The target was a cystatin domain-containing protein from Vitis vinifera.

Target sequence: MAHTQAIRWTKVQDVEEKHIQELGEYAVEEQNKKENWNLEFEKVSMGWFQHLAGNIYKLHIKADLAGTSGDYEAIVWKKHNQCNELMSFQEL

Starting nanobody, numbered sequentially along the chain: QVQLVESGGGLVQAGGSLRLSCAASERTDDSYIYGWFRQAPGKEREFVAAIMDINGTKDYADSVKGRFTISRDNNKNTISLQMNSLKPEDTAVYYCAALGIIPTQGGGVISIHWGQGTQVTVSS

All structures and binding effects described here were predicted by computation, not measured.

## Step 1: A50L

A50, in the binder's CDR2, rested against target W77. With A50L, predicted affinity fell, so the starting design remained the parent, the best design so far. The variant could not be placed reliably on the target. Leucine was probably too large for the space beside the tryptophan ring.

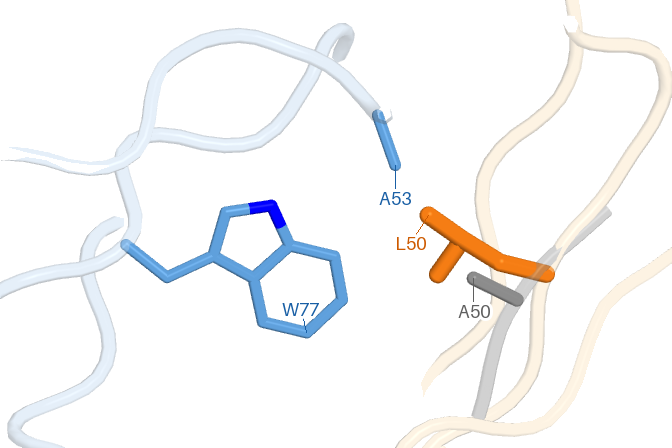
A50L near target A53 and W77, with the old side chain in gray, the new one in orange and target residues in blue. In every panel, a dashed line is a polar contact in that particular model; the discussion ignores those that don't recur across predictions.

## Step 2: K58E+I110V+S111Q

In CDR3, I110 paired its backbone with target I7 and packed against I7, W9 and Q50, while S111 grazed target T4 and Q5. Binder K58, in CDR2, only brushed target K79 and N81. Introducing these replacements gave no real shift in predicted binding, and they were dropped.

V110 kept the backbone bond but lost the packing against I7, Q111 settled against target T4, and E58 stayed peripheral. The small loss and gain may have cancelled.

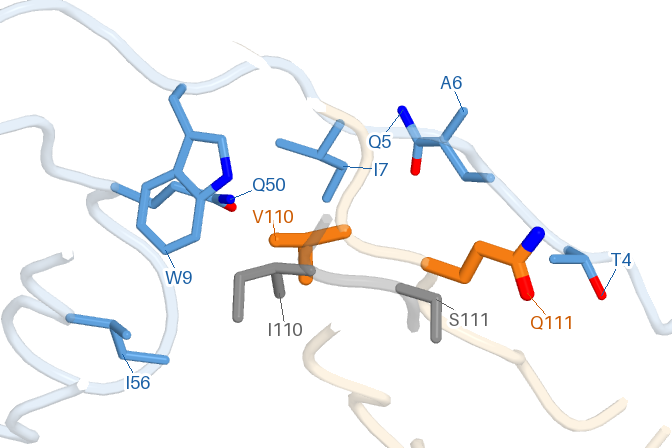
I110V+S111Q with target T4, Q5, I7, W9 and Q50.

## Step 3: I101L

CDR3 residue I101 lay against target I75 and M87. After I101L, computed affinity was about the same, and the parent stayed. Leucine kept I75 but not M87, and binder D59 lost its hydrogen bond to the backbone of target N81. This hydrophobic patch apparently accepted either isomer.

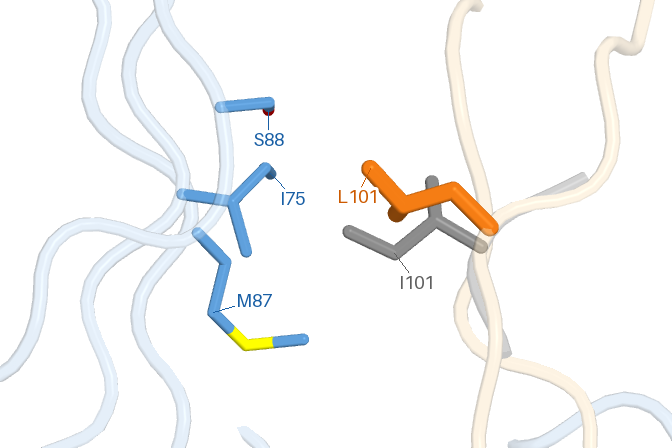
I101L beside target I75, M87 and S88.

## Step 4: D59G+L99F

In CDR2, D59 packed against target W77, K79 and H80, hydrogen bonding to the H80 side chain and the backbones of H80 and N81. In CDR3, L99 touched target L52. Given D59G+L99F, the variant was expected to fall far short of the parent in binding.

No dependable pose emerged. Glycine cannot supply aspartate's side-chain hydrogen bonds, which was a likely cause, but phenylalanine may also have crowded target L52.

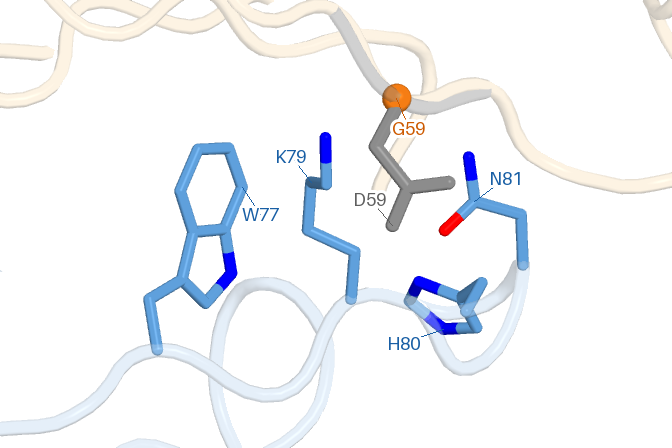
D59G near target W77, K79, H80 and N81, with the variant laid onto the parent's pose.

## Step 5: M52S+G107S

M52, in CDR2, lay across target W77, E85 and M87, while G107, in CDR3, skimmed target E73. With M52S+G107S, modelled affinity rose, and this became the parent.

S52 still touched W77 and now hydrogen bonded to E85, and the S107 backbone bonded to target K58. Binder I33 and I101 reached target I56, and binder I54 reached M87, although binder F37 and T57 lost packing against target L52 and E85, respectively. A small hydroxyl plausibly suited the E85 carboxylate better than methionine did, but neither replacement was tested alone.

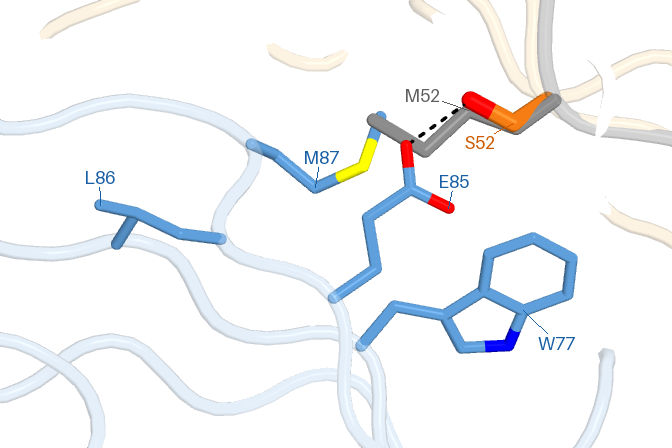
M52S with target W77, E85 and M87.

## Step 6: G108P

In the current parent, CDR3 residue G108 shared a backbone hydrogen bond with target W9. Introducing G108P brought an improvement in predicted binding, and it was carried forward.

Proline made the same bond, so the contacts did not explain the gain. Its ring restricts backbone rotation and may have held the loop nearer its bound shape.

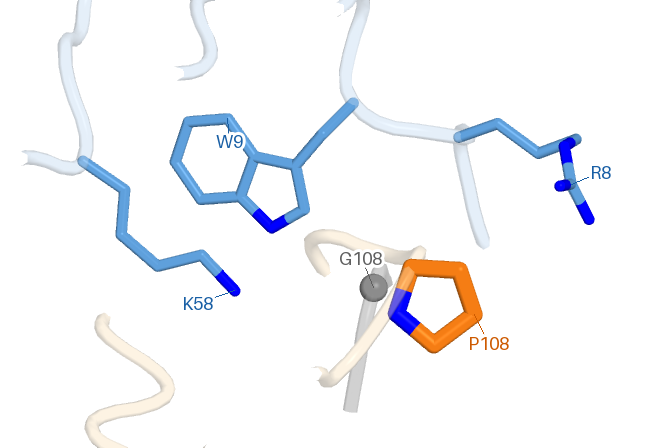
G108P beside target R8, W9 and K58.

## Step 7: I33V+I51F+L99E

CDR1 residue I33 nestled against target I56, W77 and M87. Binder I51, in CDR2, scarcely reached W77, and binder L99 leaned on target L52. After these replacements, predicted affinity was much lower, and they were discarded.

There was no trustworthy pose to inspect. Glutamate may have put a charge against hydrophobic L52, valine may have underfilled its patch, or phenylalanine may have disturbed the nanobody's own packing.

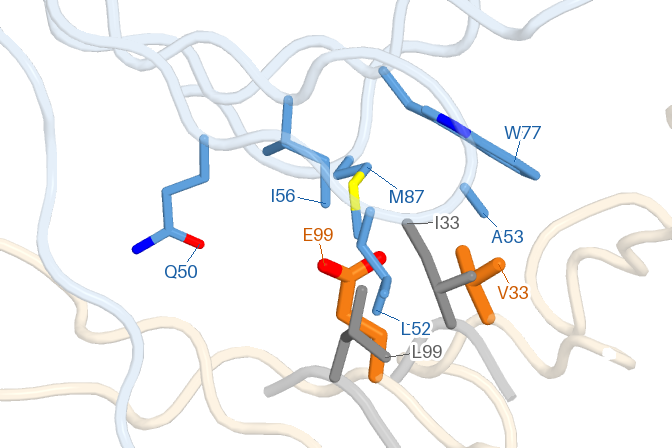
I33V+L99E with target L52, I56, W77 and M87.

## Step 8: I101L+Q105P+S111L

Within CDR3, I101 contacted target I75 and M87, Q105 rested on target L92, and S111 grazed target Q5. Given these replacements, the variant was expected to surpass the parent in binding, and it took over that role.

L111 packed against target T4 and A6, L101 added target I56, and P105 largely withdrew from L92. Since I101L alone had been neutral earlier, leucine's greater reach at 111 or loop stiffening by proline seemed likelier explanations, though neither was isolated.

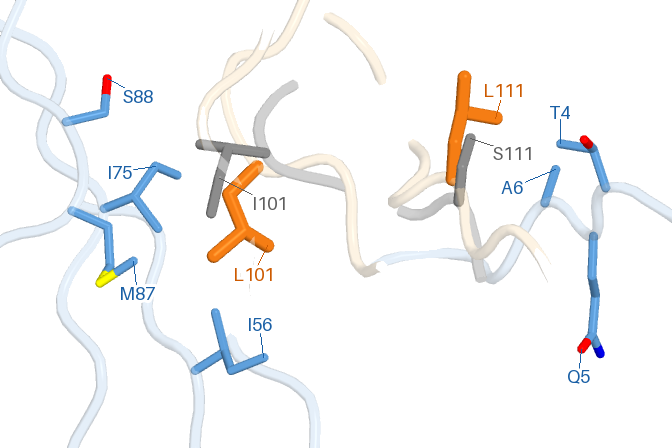
I101L+S111L with target T4, A6, I56, I75 and M87.

## Step 9: I33V+S52E+T57S

Binder I33 touched target I56, W77 and M87. Binder S52 touched W77 and hydrogen bonded to target E85, while binder T57 bonded to target K79 and E85. With these replacements, computed affinity fell sharply, and the parent was retained.

E52 packed against W77 and M87 but brought its negative charge close to E85, making repulsion a likely cause. V33 kept only W77, and binder I54, N55 and I110 also lost packing. S57 preserved threonine's hydrogen bonds, so it looked the least suspect.

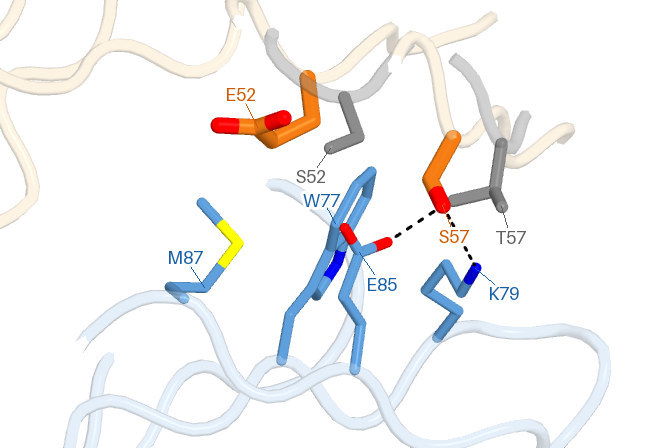
S52E+T57S near target W77, K79, E85 and M87.

## Step 10: N55S+T57S+K58T

In CDR2, N55 both packed against and hydrogen bonded to target E85, T57 bonded to target K79 and E85, and K58 brushed target K79 and N81. Introducing this set improved predicted binding, giving a new parent.

The serines kept the hydrogen bonds, S55 lost the packing, and T58 remained marginal. No new contact accounted for the gain. Smaller hydroxyl side chains may simply have fitted around E85 with less strain.

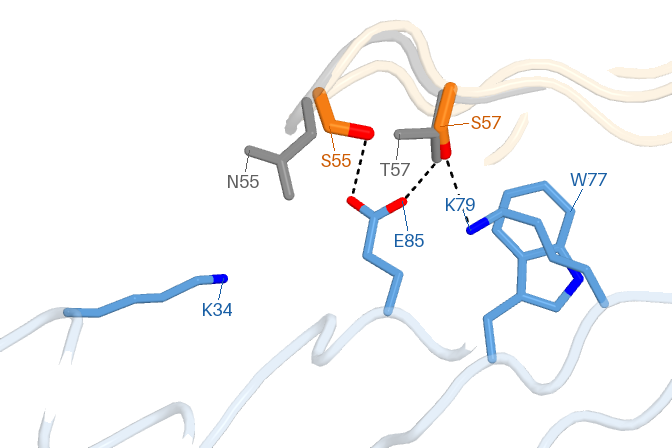
N55S+T57S with target K34, W77, K79 and E85.

## Step 11: I51S+S55Y+L101V

Binder I51 skimmed target W77, S55 hydrogen bonded to target E85, and L101 sat against target I56 and I75. After these replacements, modelled affinity was lower, and none was kept.

Y55 lay against E85 without the hydrogen bond, S51 stayed at the fringe, and V101 added target M87. Binder I33, S52 and D59 gained contacts too. Losing the bond to E85, or removing internal hydrophobic support at binder position 51, may have outweighed those additions.

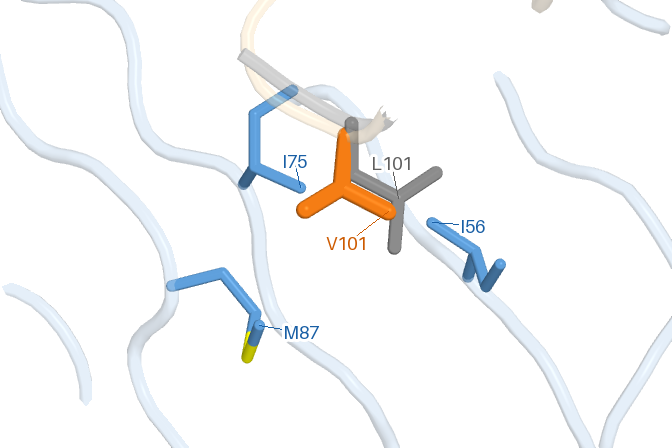
L101V beside target I56, I75 and M87.

## Step 12: I33F+I54D+L111T

Binder I33 contacted target W77 and M87, I54 also touched target M87, and L111 covered target T4 and A6. Given these replacements, the variant was expected to bind far more weakly than the parent, and it was set aside.

F33 reached target A53, I56 and W77 but left M87, while binder S52 lost its packing against W77. D54 merely grazed target K34, and T111 target Q5. Giving up hydrophobic packing in separate places probably hurt, and the bulky ring may have displaced its neighbours.

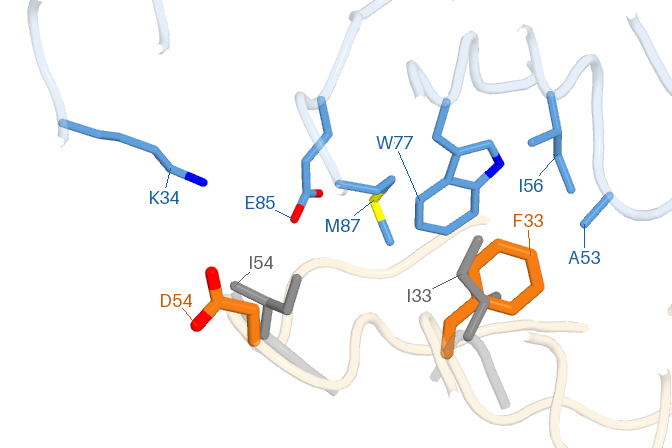
I33F+I54D with target K34, A53, I56, W77 and M87.

## Step 13: I112V

CDR3 residue I112 paired its backbone with target Q5 and touched target I7 and L52. With I112V, predicted affinity stayed about where it was, and the parent was unchanged. Valine lost L52 but kept the rest, suggesting that isoleucine's extra reach mattered little.

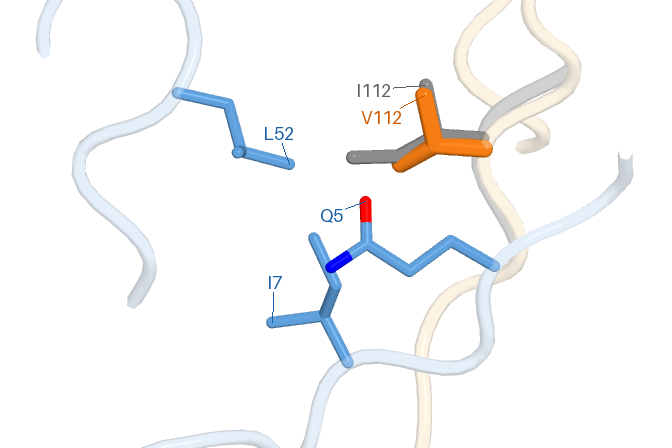
I112V beside target Q5, I7 and L52.

## Step 14: S31Y+G100Q+I112V

Neither S31 in CDR1 nor G100 in CDR3 touched the target consistently, while I112 still met target Q5, I7 and L52. Introducing these replacements gave an improvement in computed binding, and the variant became the parent.

Y31 packed against target S88, Q100 found no lasting partner, and V112 behaved as before. Binder I33 also picked up target I56, and binder I102 target I75. As I112V alone had been neutral, the gain probably came from tyrosine extending the interface, glutamine reshaping CDR3, or both.

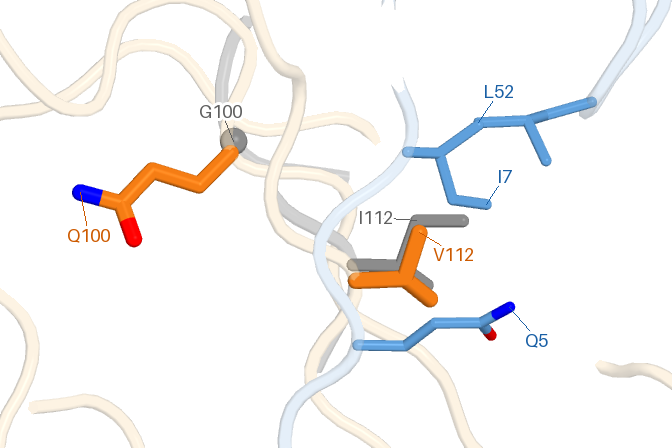
G100Q+I112V with target Q5, I7 and L52.

## Step 15: Y34A

Y34, in CDR1, had no persistent contact with the target. After Y34A, predicted affinity was lower, so tyrosine stayed.

A34 made no steady contact either, but others shifted. Binder P105, G106 and S107 gained contacts with target Q90, E73 and W9, respectively, while binder I102 lost target I75 and binder Q1 lost its hydrogen bond to target T4. Tyrosine may have supported CDR3 from within the nanobody.

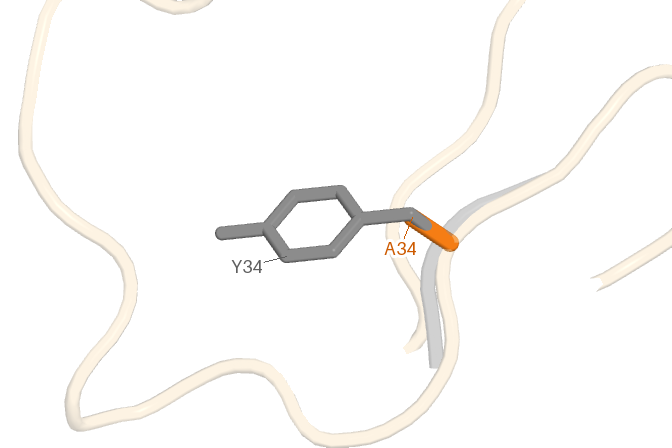
Y34A, with no target residue close enough to be drawn.

## Step 16: D53W+I54G+L99I

Binder D53, in CDR2, had no regular target partner, I54 touched target M87, and L99 touched target L52. Given these replacements, the variant was expected to roughly equal the parent in binding, and it was not adopted.

Neither W53 nor G54 engaged the target steadily, and binder I33 lost target I56. I99 kept L52, binder V112 also reached it, and binder Q1 packed against target T4. The M87 contact from position 54 was apparently dispensable, or its loss was offset.

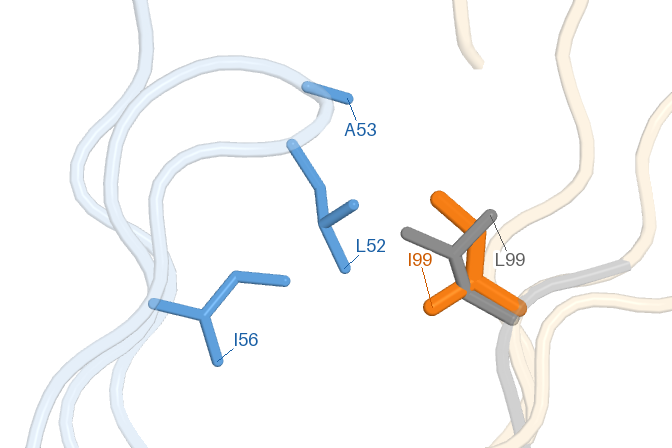
L99I near target L52, A53 and I56.

## The final design and what the target wants

The best design came from step 14 and was predicted to bind far better than the start. It carried S31Y+M52S+N55S+T57S+K58T+G100Q+I101L+Q105P+G107S+G108P+S111L+I112V.

Final sequence: QVQLVESGGGLVQAGGSLRLSCAASERTDDYYIYGWFRQAPGKEREFVAAISDISGSTDYADSVKGRFTISRDNNKNTISLQMNSLKPEDTAVYYCAALQLIPTPGSPVILVHWGQGTQVTVSS

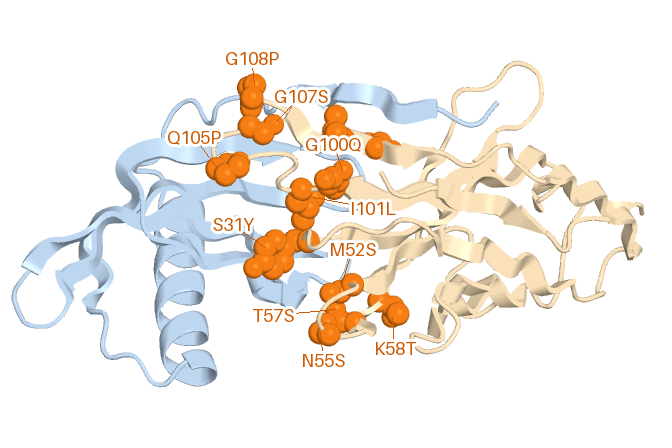
The final complex, with the target in pale blue, the binder in pale orange and side chains that differ from the start as orange spheres.

The predictions favored a binder that ran along the target's N-terminal strand, with positions 108, 110, 112 and 114 making backbone hydrogen bonds to target W9, I7, Q5 and H3. Proline at 108 helped on its own, leucine at 111 belonged to an improved combination, and either isoleucine or valine served at 110 and 112.

Against target L52, I56, I75, W77 and M87, they favored well-fitted hydrophobic side chains: isoleucine at binder position 33, a small alanine at 50, and leucine or isoleucine at 99 and 101. Tyrosine at 31 may have added a useful contact with target S88. Around target K79 and E85, they favored small hydrogen-bonding side chains, with serines at binder positions 52, 55 and 57, alongside binder D59 holding target H80.

The clearest things to avoid were extra bulk at binder position 50 and stripping the ring from Y34, each of which lowered predicted binding alone. Combined replacements also argued, less directly, against a negative charge beside target E85 or L52, resizing binder I33, putting a large aromatic at 55, and removing the D59 side chain.